# A minibinder for the sheet, helix and loop of YbeY

Exposed hydrophobic side chains are harder to cover when charges lie among them, because a binder must bury the greasy surface without stranding a charge away from water. This site on the endoribonuclease YbeY from Candidatus Liptonbacteria poses that problem. Aromatic rings and glutamates share a sheet, with a helix to one side and a long loop nearby.

The target: MVKIYSLEKKFVKFEKEAKKVVKDILDFLLVEKADLEVFFVSDQEIKKINWKYRKKEKPTNILSFSPPHDFPEHYLKENIGEVYLAPDFILKEGGSIKKLLAHGILHLLGFDHKKKEEAKKMEKKEEEIVVALGF

The starting binder: MSKRRKLTEEEAEKKVKARILFRIKNGPDSSNESKRDYIKIIIPIEYYEYSLKELKILLERYKKWLKKVKDKELKKDVKEVIEELKEEIKKRQ

Here is the predicted structure of the unmutated complex.
Amino acid sequence: MVKIYSLEKKFVKFEKEAKKVVKDILDFLLVEKADLEVFFVSDQEIKKINWKYRKKEKPTNILSFSPPHDFPEHYLKENIGEVYLAPDFILKEGGSIKKLLAHGILHLLGFDHKKKEEAKKMEKKEEEIVVALGF
Amino acid sequence: MSKRRKLTEEEAEKKVKARILFRIKNGPDSSNESKRDYIKIIIPIEYYEYSLKELKILLERYKKWLKKVKDKELKKDVKEVIEELKEEIKKRQ
């Protein structure tokens, strides 16, 4: 089940397309059942959330959080986590919400870009999604 | 009853704010303190979305989790959630 939430009314316009895009990405990846939440937030809110990770991860336009391993809700096998996107920042930088959703979903599914080999594998999968879905 | 209900605009706003608050304070941390914050900040907002079936599953998972919890304060919070879930299930039946 895919749910999209907006912090501000101006972001509501992105929700319908984002929901379709996320479903298309999950279908392409053959993920039959996934509980995923996407939050459209302001630049200010995402910066506050990112402050906690400044030394550990790349910033900026997207943040993702896997479910905690030992919480009761983590035992829902469909729960893959949550993604936070800052549409104003993304569009101001010339970025793509669709491509960032693909990036965020791959991260939640266990892809990693910490090491060179893992980054290449994730980048290749990302490109496959972009080509297949016409992003 | 078997499906999650759609949130109103006001409820959705409350949920987004609660999630932001939780993440600003805790980030990806999964310590006992972060678990206590999740129980106090997120669960009270979100269990209204769950179907009766999902609430019953969640209740059984919290009971199981309670047996594994060693931290005294987290155990207290888990017991409180169990009672809240029982009351919500009773209310809907």

Nothing here is measured in a lab: the structures and the effects on binding are all computed.

The binder has three helices. Helix 1 crosses the target's sheet (Y5, E37, F39, F65, E82, Y84) and reaches its helix around I49, while helices 2 and 3 meet the target's loop from P68 to L76. Each candidate makes changes to the template, the best design up to that point, and is compared with it.

## The ends of helix 1

The first candidate combines L7I, K25L and I43E. Binder L7 and I43 only graze the target's Y5 and E73, respectively, and K25 makes a backbone hydrogen bond with target K52. Computed binding goes down, so the template stays. I7 now packs against Y5 and L25 keeps the backbone bond, but E43 finds no steady partner. Binder K15 and Y50 lose hydrogen bonds, which may matter, though no one change can be blamed.

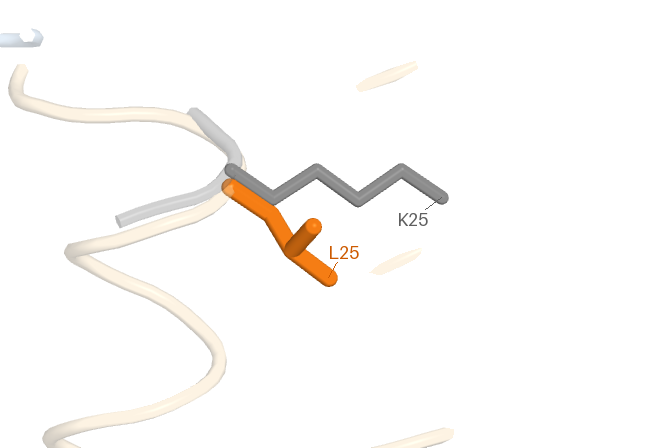
K25L, with no target residue near enough to draw; close-ups show the old side chain in gray, the new one in orange and target residues in blue. The close-ups each come from a single predicted structure, whose polar contacts are dashed; the description keeps to bonds found in a majority of the models.

P28G removes a proline that rests on the target's Y53 and F65 just beyond helix 1. The candidate ranks about the same and is not kept. Glycine hardly reaches either ring, suggesting that the proline's packing contributes little.

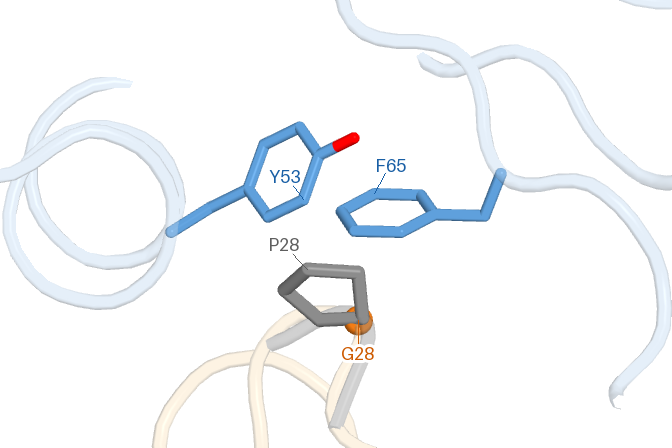
P28G beside target Y53 and F65.

## Helix 3 and the loop, helix 1 and the first strand

Binder W65 lies against the target's F71 and P72 and hydrogen bonds to the backbone of D70. W65F is predicted to strengthen binding and becomes the template. Phenylalanine gives up the hydrogen bond but packs on all three residues, while binder K15 and K17 gain packing on target F39 and L7. A smaller ring probably seats better on this loop.

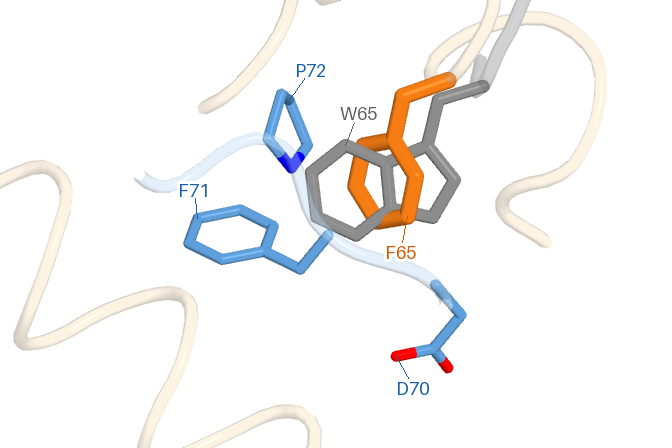
W65F against target D70, F71 and P72.

Next come E9K, E54R and L58P. Binder E9 brushes the target's K9, and E54 and L58 both pack on target Y75, E54 with a hydrogen bond as well. Predicted affinity decreases, and the changes are dropped. R54 forms a salt bridge with target D35, but the new lysine and proline make no steady contact. Proline is a plausible culprit, since it cannot donate the backbone hydrogen bond a helix needs, but it is not tested alone.

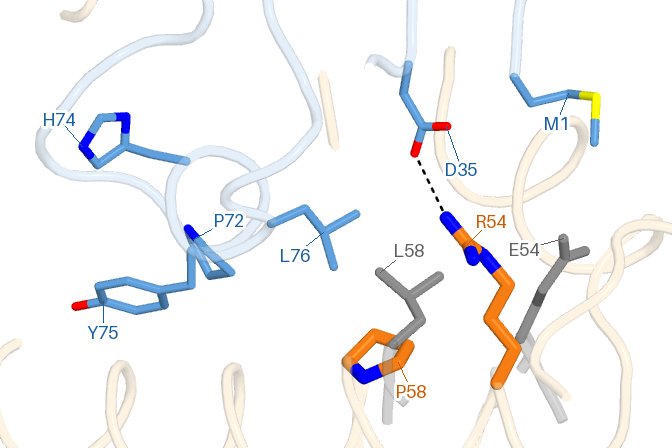
E54R and L58P near target D35, P72, H74, Y75 and L76.

E54L and F65K replace the binder's glutamate on target Y75 and its ring on target D70, F71 and P72. This pair ranks far worse. L54 packs on target L76, while K65 restores the hydrogen bond to the D70 backbone and keeps P72 but loses F71. Covering F71 seems to be worth more than that bond, although E54L may share the cost.

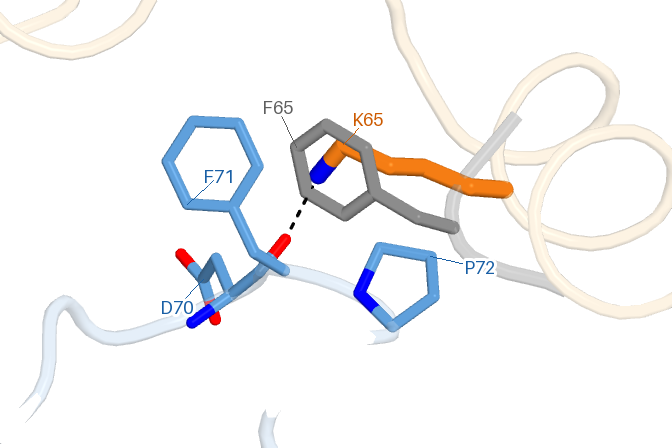
F65K beside target D70, F71 and P72.

E9R and L58V revisit the binder's light touch on target K9 and its packing on target Y75. Computed binding goes up, and both are carried forward. V58 still packs on Y75, while R9 hydrogen bonds to the backbone of target S6 and L7 and lies against K9 and V12. Arginine's long reach and hydrogen-bond donors suit exposed backbone carbonyls, making it the likelier contributor, but the two changes are not separated.

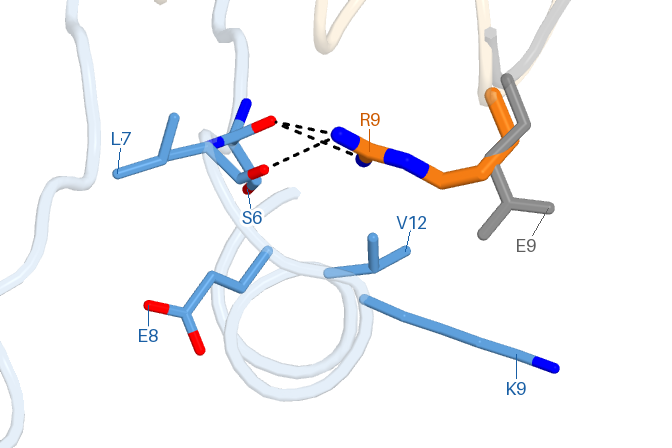
E9R alongside target S6, L7, E8, K9 and V12.

## Around the target's F71 and P72

Y38R and Y62F alter two binder tyrosines. Y38 packs on the target's F71 and E73 and hydrogen bonds to the E73 backbone, while Y62 covers F71 and P72. Predicted affinity is essentially unchanged, and the template stands. R38 trades E73 for target P68 while keeping F71, and F62 packs as the tyrosine did. The hydroxyl at 62 appears dispensable.

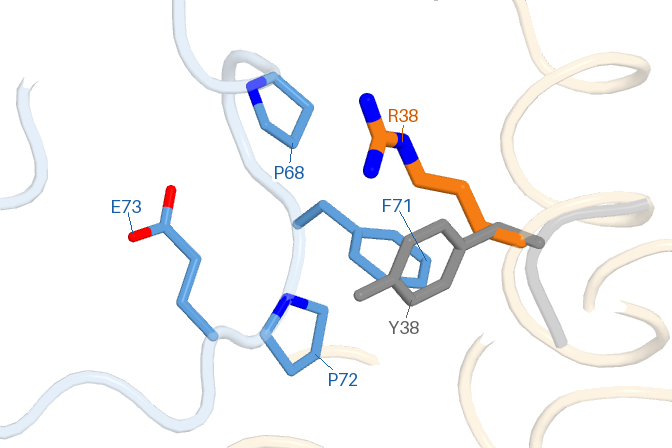
Y38R among target P68, F71, P72 and E73.

Another candidate joins Y38R and Y62F with R61K. Binder R61 packs on the target's P72 and Y75 and hydrogen bonds to the backbone of H74. Again the ranking holds level, and nothing is adopted. K61 bonds to the Y75 backbone instead and loses the packing, so in this setting the arginine's extra contacts seem to count for little.

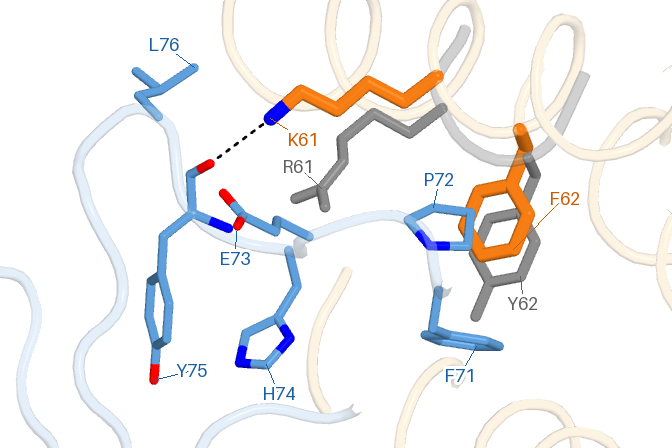
R61K and Y62F along the target loop from F71 to L76.

Y38R and Y62F are then combined with I43M, at a helix 2 position with no steady target contact. The set is predicted to stabilize the complex, and all three enter the template. Since the pair alone was neutral, I43M makes the difference here, yet M43 has no steady contact either. Binder R4 gains a hydrogen bond to target H74, and K35 swaps its salt bridge with target D70 for a backbone bond. Methionine may adjust how the binder's helices sit, but the contacts do not explain the gain.

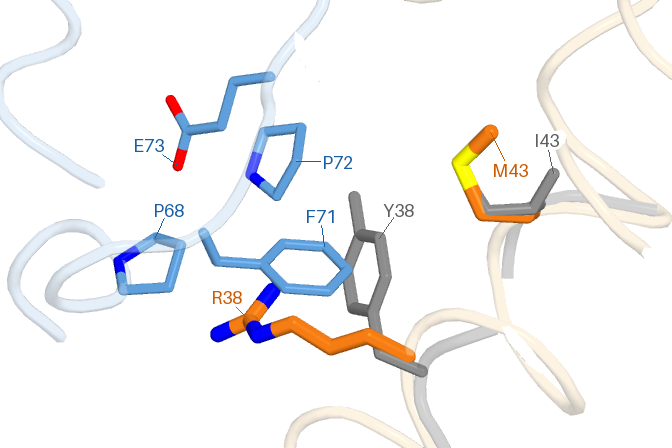
Y38R and I43M with target P68, F71, P72 and E73.

V58I enlarges a binder valine that now rests on the target's E73 and H74. Computed binding barely moves, so valine stays. Isoleucine also reaches target P72, while binder E54 loses its packing on target L76. Either branched hydrophobic residue seems to serve.

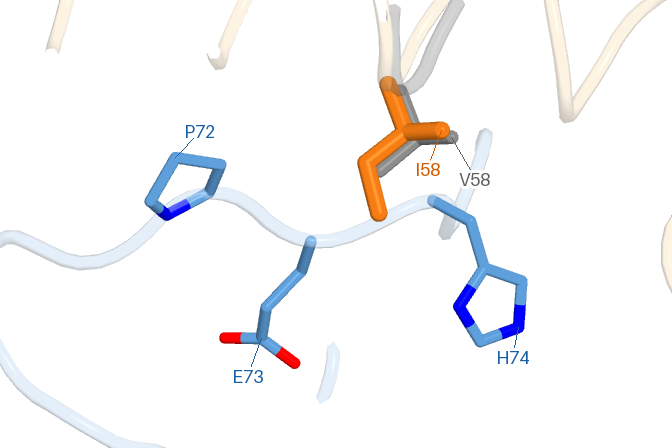
V58I against target P72, E73 and H74.

## Between the target's sheet and helix

Binder R23 lies across the target's I49, F65 and Y84 and forms a salt bridge with E82. R23L comes with E49Q, which neutralizes a binder glutamate close to target E37. The candidate ranks worse and is set aside. L23 keeps the packing and adds target Y53, and Q49 has no steady contact. The lost salt bridge probably outweighs any relief from repulsion.

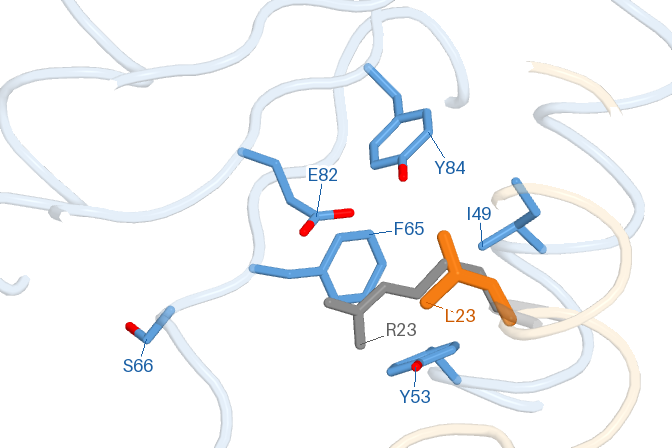
R23L among target I49, Y53, F65, E82 and Y84.

R23E, on its own, reverses the charge facing target E82. Predicted affinity decreases sharply. E23 packs on target I49 and Y53 and hydrogen bonds to the latter, but it leaves F65 and Y84 and puts a negative charge near E82. Together with the leucine result, this suggests the position needs both a long hydrocarbon stem and a positive tip.

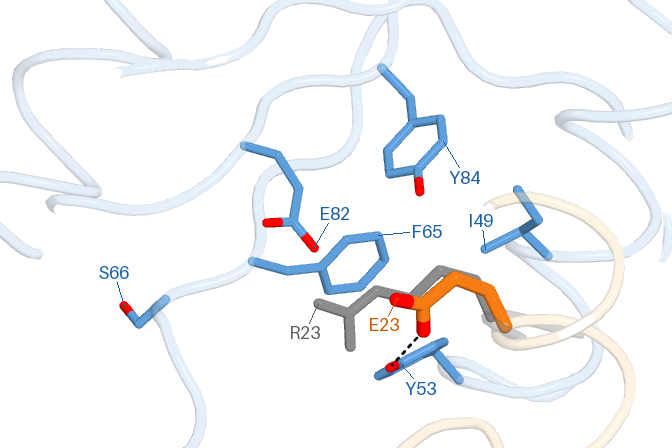
R23E among target I49, Y53, F65, E82 and Y84.

## Across both faces of the site

I20K, R38E and E54Q arrive together. Binder I20 nestles among the target's L7, V41, E45 and I49, R38 covers target P68 and F71, and E54 packs on target H74 and L76. The candidate ranks far worse, with no reliable placement from which to read contacts. A lysine in a largely hydrophobic pocket could be costly, as could a glutamate near an acidic loop, but their shares are unknown.

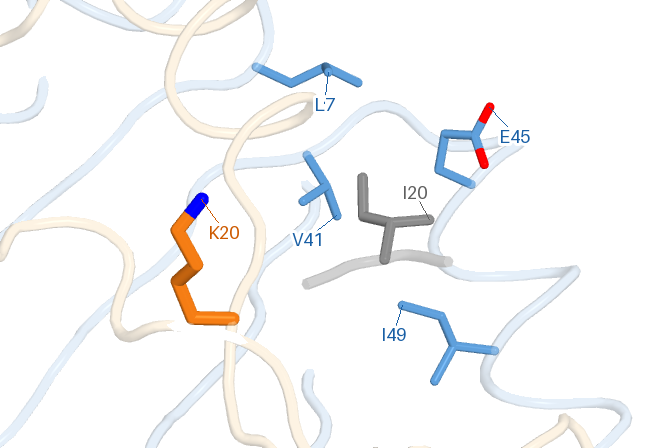
I20K with target L7, V41, E45 and I49, the variant laid onto the template's pose.

The next changes are R4A, E13M and F62N. Binder R4 hydrogen bonds to the target's H74 and sits near its K3, E13 skims target S6 and L7, and F62 covers target F71 and P72. Computed binding goes down steeply, and the binder shifts position. M13 packs on S6 and L7, but A4 and N62 make no steady contact, and binder R9 loses its backbone bonds. Losing the ring at 62 is one likely cause, given that tyrosine and phenylalanine both sit well there.

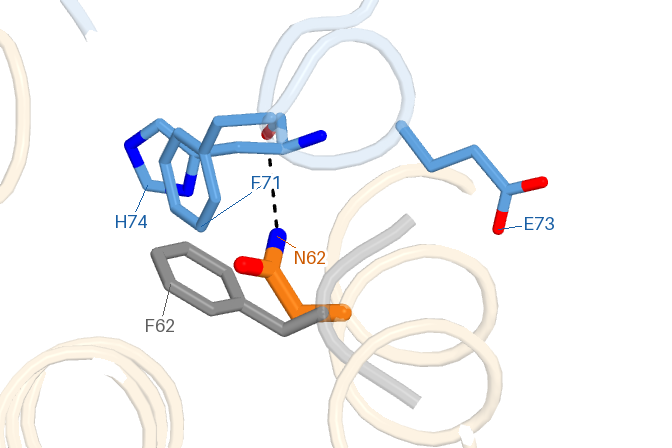
F62N with target F71, E73 and H74, the old binder laid onto the new pose.

R38A alone trims the binder side chain lying on target P68 and F71. It is predicted to weaken binding greatly. Alanine still touches F71 but cannot reach P68, and binder R4, K35 and Y50 lose hydrogen bonds to the loop. Because tyrosine is also tolerated, a large side chain bracing the loop may matter more than positive charge.

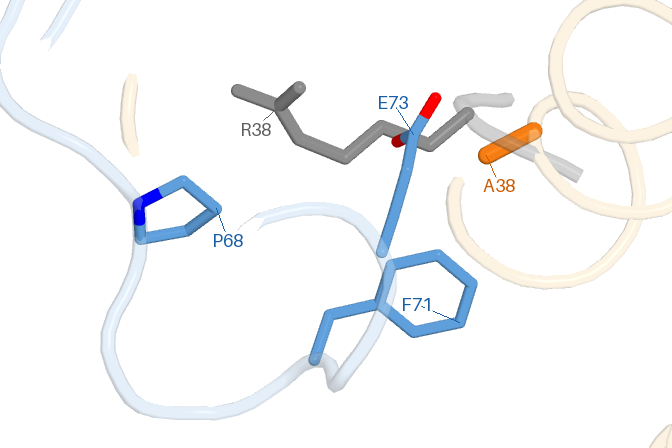
R38A near target P68, F71 and E73.

K15Q, R23N and R38Q make three basic binder residues neutral. K15 packs on the target's Y5 and pairs with E37, R23 pairs with target E82, and R38 covers target P68 and F71. The set is predicted to destabilize the complex severely, and no dependable pose emerges. Amides cannot form salt bridges, so the acidic sheet presumably loses important partners, though the effects cannot be apportioned.

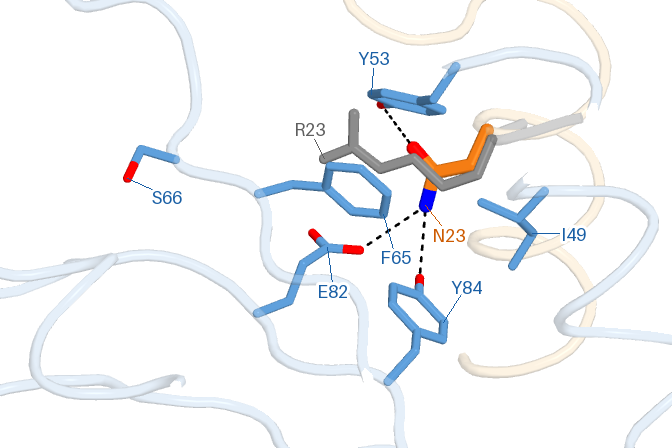
R23N with target I49, Y53, F65, E82 and Y84.

Another candidate carries V16I, K53Y and V58N. Binder V16 sits on the target's Y5, S6, L7 and F39, K53 on target L76, and V58 on target E73 and H74. Predicted affinity decreases. I16 trades S6 for target V41, the new tyrosine keeps L76, and N58 retains only H74. Crowding at 16 or a polar residue at 58 could be responsible; the contacts do not settle it.

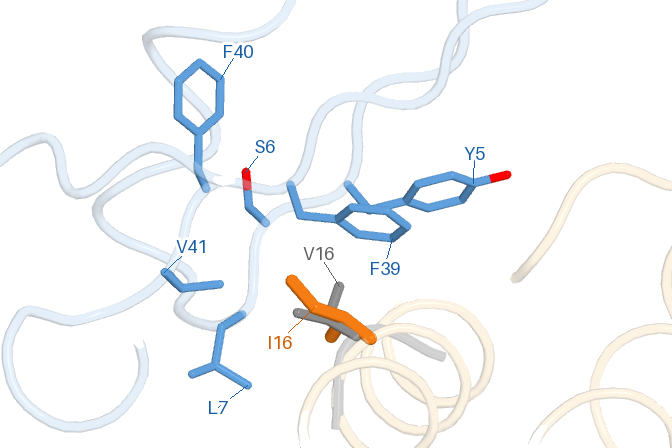
V16I over target Y5, S6, L7, F39 and V41.

I24K puts a charge where the binder packs on the target's K48 and I49. This single change ranks far worse. K24 finds no steady partner, the binder shifts, and its R23 loses target Y84. Isoleucine probably suits the hydrocarbon stem of K48 and neighboring I49, whereas lysine brings a like charge to that patch.

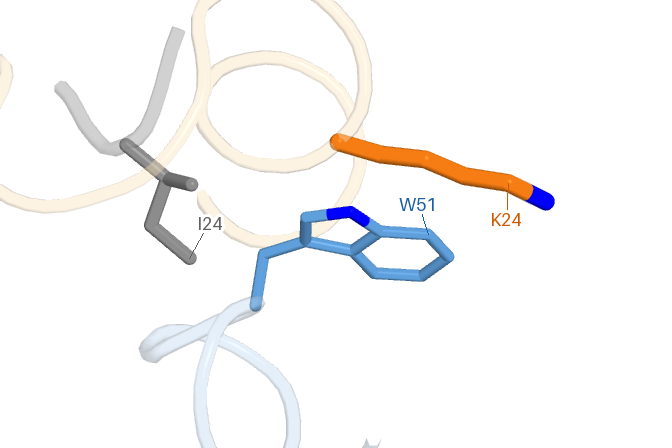
I24K with target W51, the old binder laid onto the new pose.

## What this surface asks of a binder

The best design carries E9R, Y38R, I43M, L58V, Y62F and W65F. It ranks far better than the start, with a confidently predicted interface.

Its sequence: MSKRRKLTREEAEKKVKARILFRIKNGPDSSNESKRDRIKIIMPIEYYEYSLKELKIVLERFKKFLKKVKDKELKKDVKEVIEELKEEIKKRQ

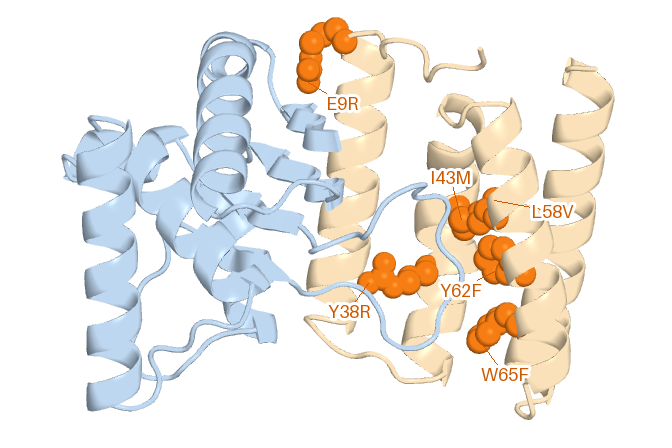
The final complex, with the target pale blue, the binder pale orange and side chains that differ from the start as orange spheres.

Along helix 1, the predictions favor hydrophobic packing beside long, basic side chains. Binder R23 covers the target's I49, F65 and Y84 while pairing with E82, and I24 holds the neighboring helix; each suffers badly from a single substitution. Less directly supported are V16 and I20 on the hydrophobic patch, K15 and R19 against the sheet's glutamates, and R9 on the backbone of target S6 and L7.

At the target's loop, the predictions favor a large residue at binder 38, a ring at 62 and phenylalanine at 65, all gathered around target F71. Valine or isoleucine suits 58, and methionine helps at 43 without steadily touching the target.

The changes to avoid, by these predictions, are an acid at 23, lysine at 24 and alanine at 38. Evidence from combined changes also counts against leucine at 23, lysine at 20 or 65, asparagine at 62, and proline or asparagine at 58.